Mutating a minibinder against a beech Ku C-terminal domain-containing protein

The target was a Ku C-terminal domain-containing protein from Fagus sylvatica, or possibly one domain of it: MNSNNNEEGMDSCKERGLVLFKKIQERLSSGEAYLEFLELVHLHSSEEIELEPVLDFVRQSCGTGLADELRDFAEFCQTKLNKDTEEEGPKHDSVPKS

The starting design was a 70-residue minibinder: LNAFFLVVAEMYMSLFSEKEIKKIVRYVDERGGKMFRETGRALYKESGGKKKYSEAAVIYVYIKYKEENQ

Structure prediction before any mutation:
Amino acid sequence: MNSNNNEEGMDSCKERGLVLFKKIQERLSSGEAYLEFLELVHLHSSEEIELEPVLDFVRQSCGTGLADELRDFAEFCQTKLNKDTEEEGPKHDSVPKS
Amino acid sequence: LNAFFLVVAEMYMSLFSEKEIKKIVRYVDERGGKMFRETGRALYKESGGKKKYSEAAVIYVYIKYKEENQ
Repeated sequence: MNSNNNEEGMDSCKERGLVLFKKIQERLSSGEAYLEFLELVHLHSSEEIELEPVLDFVRQSCGTGLADELRDFAEFCQTKLNKDTEEEGPKHDSVPKS
Repeated sequence: LNAFFLVVAEMYMSLFSEKEIKKIVRYVDERGGKMFRETGRALYKESGGKKKYSEAAVIYVYIKYKEENQ
């Protein structure tokens, strides 16, 4: 199976994230630590914790480089989502700038 | 739906066989489409204490399966 056959607007975010998470998994070197990482990301995606605790875990366990990559990924995906939902910005009909 | 969610869901799905995924989903449906932690505990007990099913794992498997099969 080849994901290139199904590349859409979101495929680059997903592919980048999968590569990054695999690097984190390999750096952690234990399945238990990786499950803890996945749990932290889950809590962040559910808005129960901020991103910083996830970054702290990665920084402490994997080094600052991978933590910086994770922050960059989060910012990239947030920007991509905002662009996809807004497209060109709304065209207002009756509302002036007040 | 953000990319964190998609990536995490894919990684959790890879922890389980197709038969396990369907069982997890069936057990959650039997509990009204929620009670994910209780579902994980039931599955752990059924395994004889051999395999753990965290609440997060159950949640992601359930959501991902429903998205792909509905």

The binder's first helix lay against a helical face of the target. Binder Phe4 sat among target Phe21, Val41, His44, Leu70, Phe73 and Ala74, while binder Val7, Val8, Met11 and Tyr12 covered a neighbouring patch that included Leu18 and Leu38. From the binder's fourth helix, Ala56 and Tyr60 met target His42. All structures and outcomes here are computed predictions, and none was checked by experiment. Each variant was made by mutating the incumbent, meaning the best binder so far.

The first variant changed phenylalanine 5 to tyrosine and valine 8 to isoleucine, and was predicted to bind more tightly. Position 5 only grazed target Ser45 with either ring. Ile8 kept the valine's contact with target Val41 and also reached Leu38 and His42, although binder Met11 lost target Tyr34. The extra packing is a plausible cause, but neither mutation was tried alone. Both were carried forward.

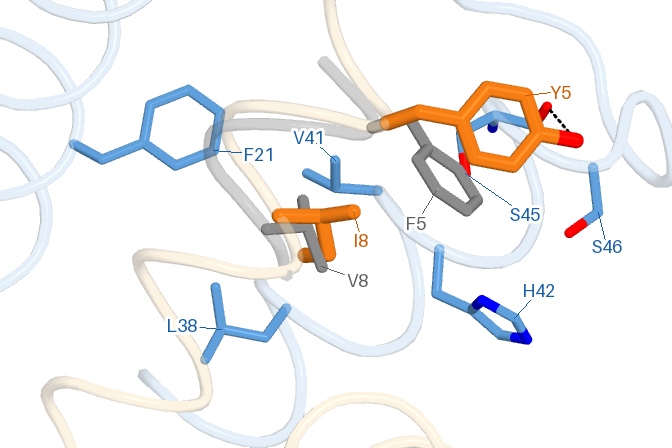
Valine 8 to isoleucine and phenylalanine 5 to tyrosine, with old side chains gray, new ones orange, and target residues including Leu38, Val41, His42 and Ser45 blue. Only one of the repeated predictions is pictured each time, with dashes for its possible hydrogen bonds; a bond that most other predictions lack is treated as absent in the text.

Changing isoleucine 8 to leucine together with tyrosine 12 to valine was predicted to impair binding. Both original residues had rested on target Leu38, so poorer coverage there may have been responsible. The variant could not be placed reliably on the target, which left its contacts unknown.

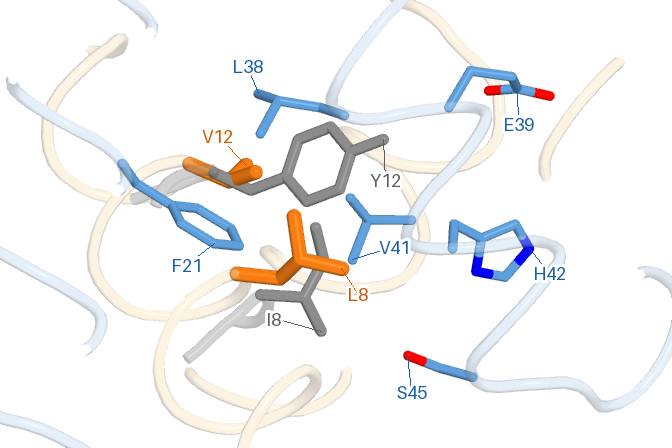
Isoleucine 8 to leucine and tyrosine 12 to valine, near target Leu38, Val41 and His42.

Mutating leucine 15 to tryptophan left predicted binding about the same, and the leucine stayed. The larger side chain still touched target Tyr34 and Leu35 but exchanged Leu38 for Gly31, and binder Ile8 also lost target Leu38. The added bulk seemed to shift the packing without improving it.

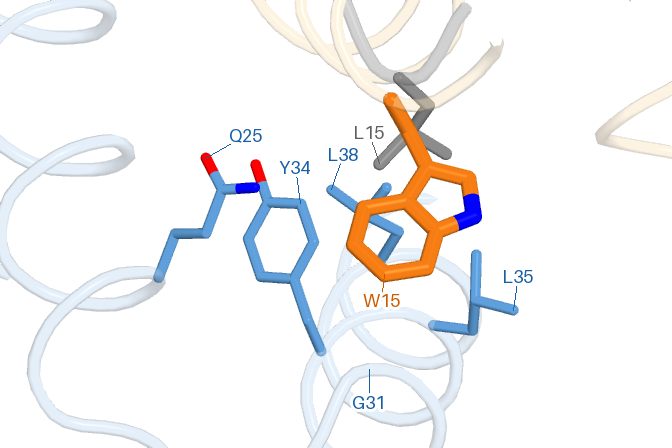
Leucine 15 to tryptophan, with target Gly31, Tyr34, Leu35 and Leu38.

With phenylalanine 4 changed to asparagine, the design was predicted to bind far more weakly. The ring had filled the largely nonpolar pocket around target Phe21, Val41, Leu70 and Phe73, and no dependable complex emerged without it. A small polar amide would presumably leave that space underfilled while being costly to remove from water.

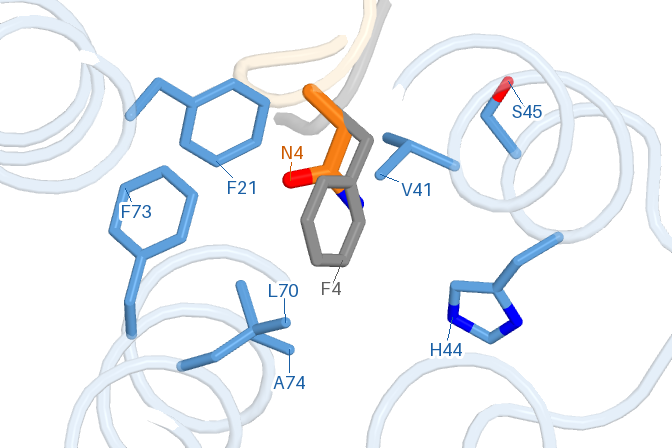
Phenylalanine 4 to asparagine, among target Phe21, Val41, His44, Leu70 and Phe73.

Methionine 11 to histidine was predicted to impair binding. The flexible methionine had lain against target Leu18 and Phe21, a greasy surface that probably suits a rigid, polar ring less well. The variant's binding mode was too uncertain to confirm this.

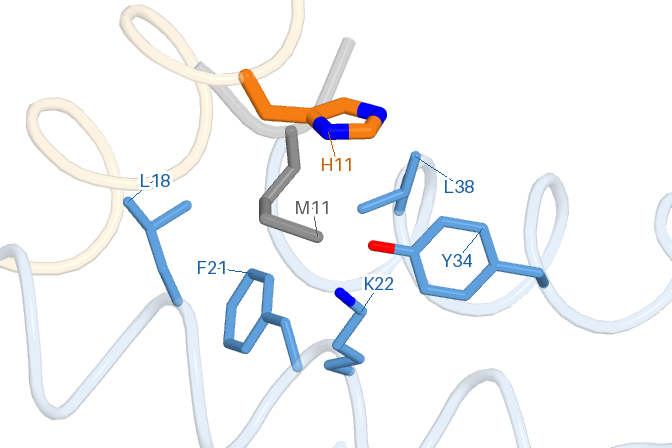
Methionine 11 to histidine, beside target Leu18, Phe21, Tyr34 and Leu38.

A large loss of predicted binding followed the mutation of serine 54 to glutamate. This loop serine had only brushed target Glu39, and the variant had no trustworthy placement. Repulsion between two nearby carboxylates is a reasonable guess, as is crowding by the longer side chain.

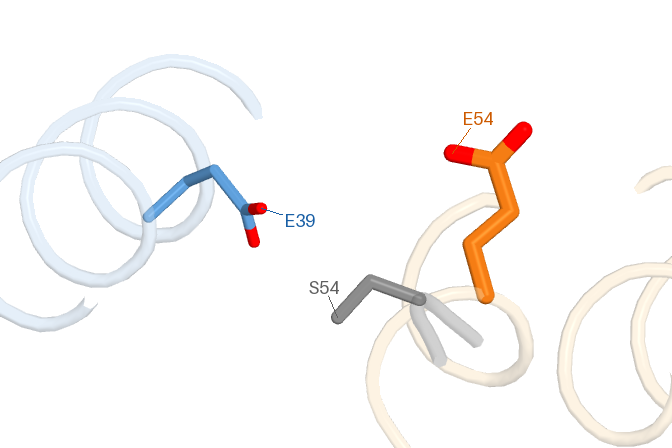
Serine 54 to glutamate near target Glu39, with the variant laid onto the earlier design's pose.

Alanine 3 to valine made no clear difference to predicted binding and was not kept. Both residues rested against target Cys77, and the extra methyl groups found no new partner.

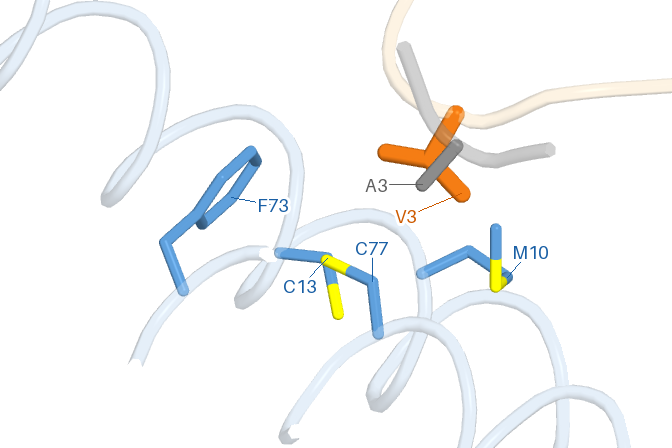
Alanine 3 to valine, with target Met10, Cys13, Phe73 and Cys77.

On the fourth helix, tyrosine 60 to histidine was predicted to improve binding, and this variant became the incumbent. Tyrosine had both hydrogen-bonded to target His42 and pressed against it, whereas histidine kept just the hydrogen bond. The smaller ring may have made that bond more comfortably, but the contacts alone did not explain the gain.

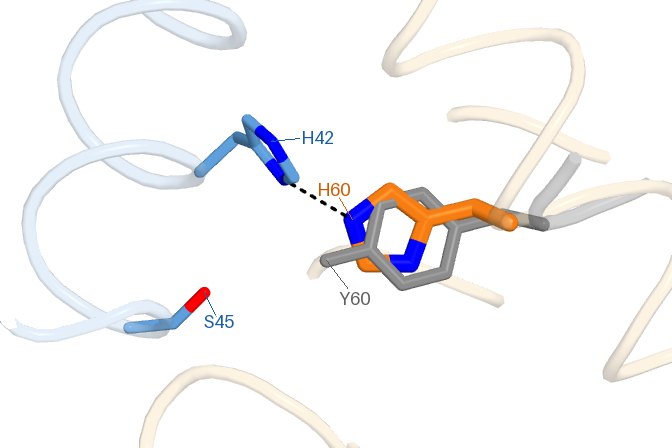
Tyrosine 60 to histidine, next to target His42 and Ser45.

The variant combining tyrosine 5 to leucine with valine 7 to glycine was predicted to bind much more weakly, and its position on the target was unresolved. Tyr5 had hardly met target Ser45, but Val7 had covered target Gly17, Leu18 and Phe21. Glycine removes such packing and tends to destabilise helices, making it the likelier culprit, though the two mutations were not separated.

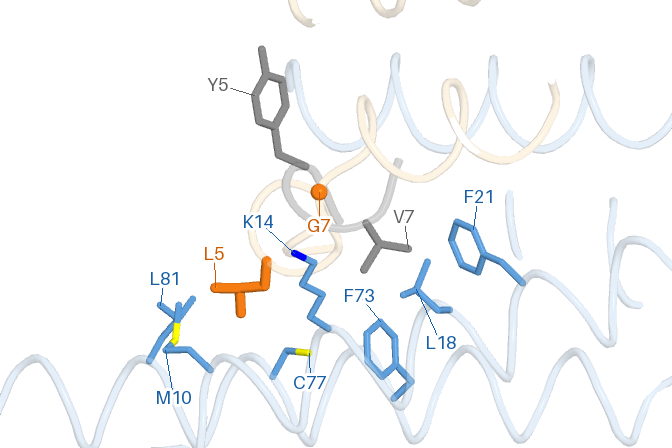
Valine 7 to glycine and tyrosine 5 to leucine, with target Lys14, Leu18, Phe21 and Phe73.

Serine 14 to glutamate was predicted to improve binding greatly. The serine, on the first helix, had made no lasting contact, while the longer, negatively charged glutamate formed a salt bridge with target Lys22. Binder Ile8 also gained contact with target Phe21. The new charge pair probably helped secure the helix beside the nonpolar patch, and Glu14 was carried forward.

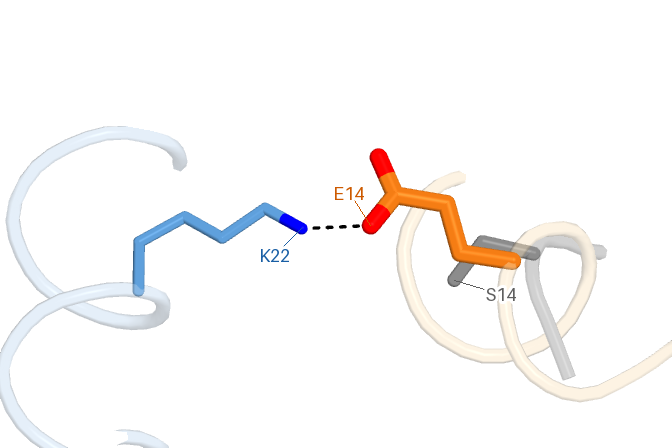
Serine 14 to glutamate, with target Lys22.

Enlarging valine 7 to isoleucine gave a design predicted to bind more weakly. The side chain gained target Phe73 but lost Lys14, and neighbouring binder Leu6 came away from target Met10 and Lys14. This suggested a close fit over target Gly17, where even one more carbon could nudge the helix.

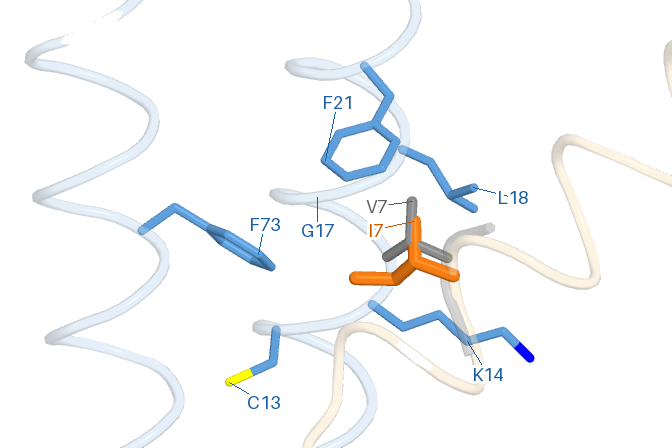
Valine 7 to isoleucine, among target Lys14, Gly17, Leu18, Phe21 and Phe73.

Reverting histidine 60 to tyrosine was predicted to impair binding. The hydrogen bond to target His42 remained and the ring packing returned, while binder Leu6 lost target Lys14. Histidine was thus preferred here both before and after Glu14 arrived.

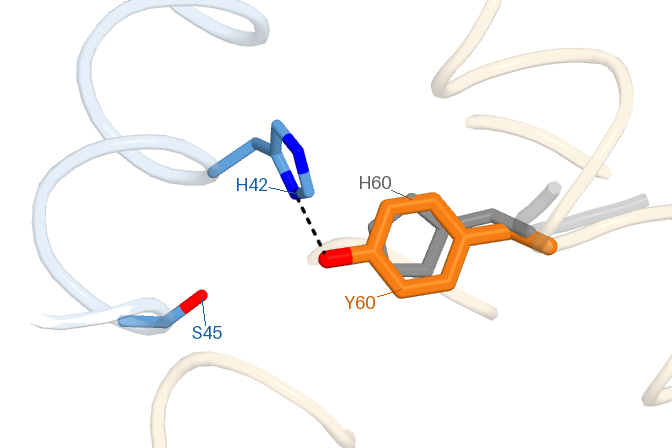
Histidine 60 to tyrosine, beside target His42 and Ser45.

Predicted binding was essentially unchanged by isoleucine 8 to alanine with lysine 45 to arginine, so the incumbent stood. Ile8 had contacted target Phe21, Leu38, Val41 and His42, whereas alanine merely skimmed Phe21 and Val41. Binder position 45, in the third helix, had no consistent partner either way. Unless arginine compensated indirectly, the packing at position 8 mattered less than it appeared to.

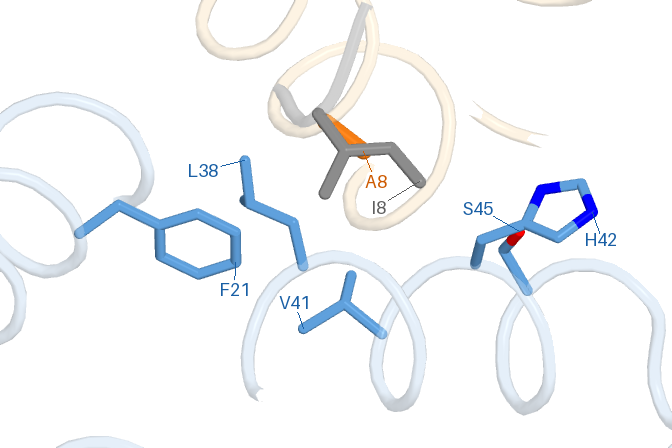
Isoleucine 8 to alanine, with target Phe21, Leu38, Val41 and His42.

Switching lysine 64 to glutamate was predicted to impair binding. This fourth-helix lysine had sat near the similarly charged target Lys14 since the first variant. Glutamate removed that apparent repulsion but formed no stable contact of its own, and the contacts did not account for the loss.

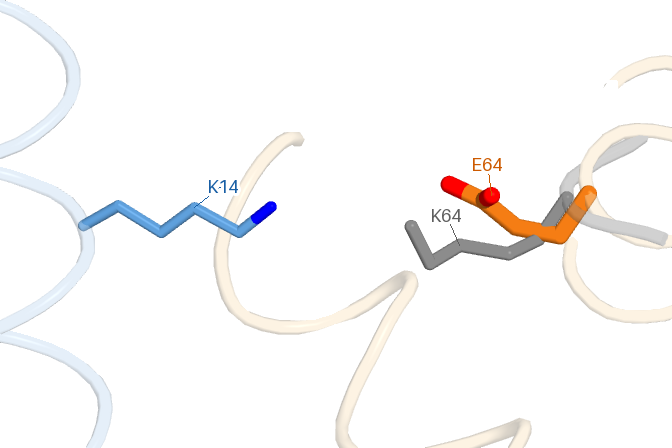
Lysine 64 to glutamate, with target Lys14.

The asparagine 2 to phenylalanine variant was predicted to bind more weakly. Asn2, just before the first helix, had leaned on target Ser45, but the ring found no settled partner. Binder Leu1 picked up target His44 and Glu47 while binder Leu6 lost target Lys14, suggesting an unhelpful shift at this end of the helix.

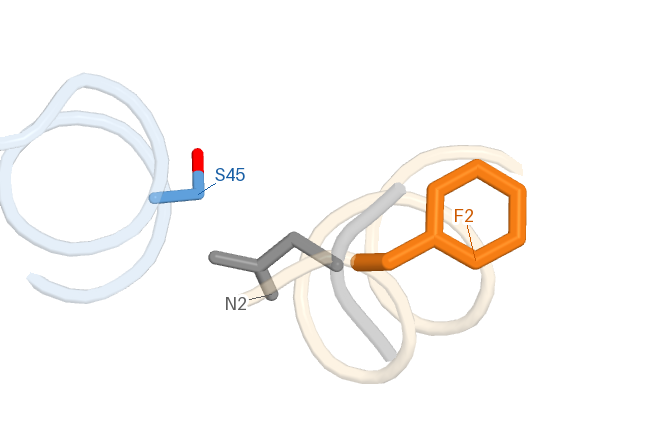
Asparagine 2 to phenylalanine, near target Ser45.

Glutamate 10 to leucine was predicted to impair binding. Leucine preserved this first-helix position's packing against target Lys14 and Leu18 but could not keep the salt bridge to Lys14. Binder Leu6 and Ile8 also shed contacts, so the charge pair may have helped seat the helix.

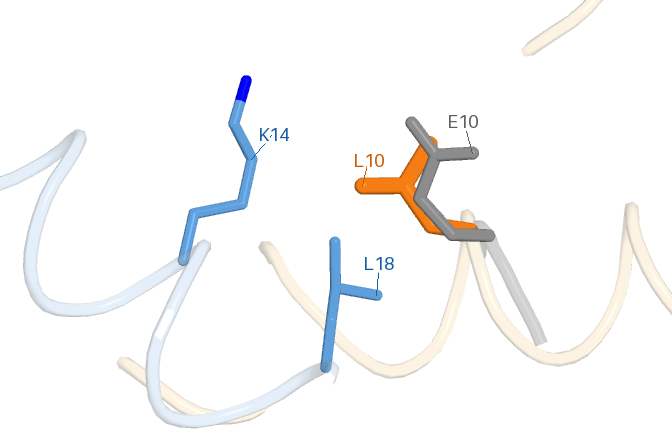
Glutamate 10 to leucine, beside target Lys14 and Leu18.

Pairing phenylalanine 4 to methionine with methionine 11 to valine produced a variant predicted to bind more weakly. Met4 stayed in the pocket but no longer reached target Val41, Leu51 or Leu70, and Val11 lacked the contact with target Tyr34 that Met11 had by then regained. New hydrogen bonds from binder Leu1 and Asn2 to target Gln78 and His44 apparently did not offset the thinner packing. Either mutation could have contributed.

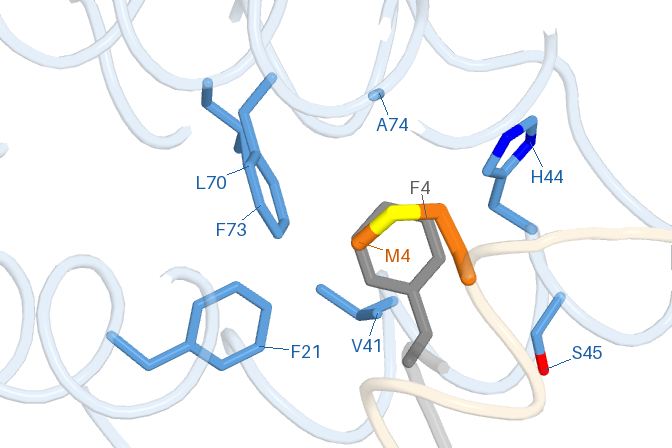
Phenylalanine 4 to methionine, among target Phe21, Val41, His44, Leu70 and Phe73.

The best design overall carried Tyr5, Ile8, Glu14 and His60. It had a confidently modelled interface and was predicted to bind far more tightly than the start: LNAFYLVIAEMYMELFSEKEIKKIVRYVDERGGKMFRETGRALYKESGGKKKYSEAAVIHVYIKYKEENQ

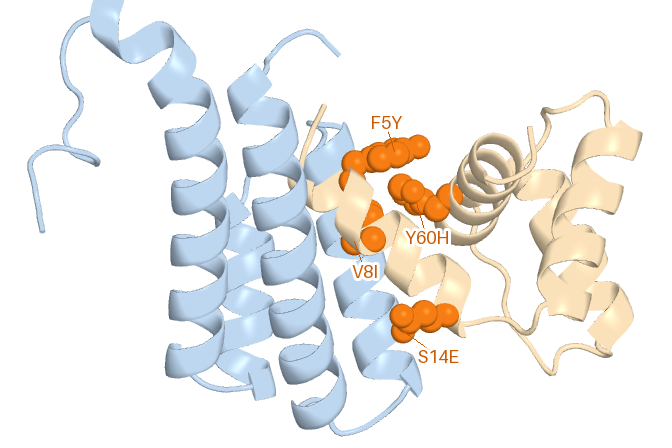
The whole final complex, with the target pale blue, the binder pale orange and side chains that differ from the start as orange spheres.

For this target, the predictions favoured a helix with a well-fitted nonpolar face. That meant phenylalanine at binder position 4 for the pocket around target Phe21 and Phe73, a compact valine at 7 over target Gly17, and methionine at 11 against target Phe21, Tyr34 and Leu38. Binder positions 3 and 15, and probably 8, were more forgiving of size. Beside that face, the predictions favoured glutamates at 10 and 14 to pair with target Lys14 and Lys22, histidine at 60 to hydrogen-bond with target His42, and a small serine at 54, which hydrogen-bonded to target Glu39 in the final design.

They argued against polar replacements at binder positions 4 and 11, extra bulk or probably glycine at 7, and an acid next to target Glu39. They also favoured leaving binder Asn2 and Lys64 in place, even though the lysine's nearby like charge looked unfavourable.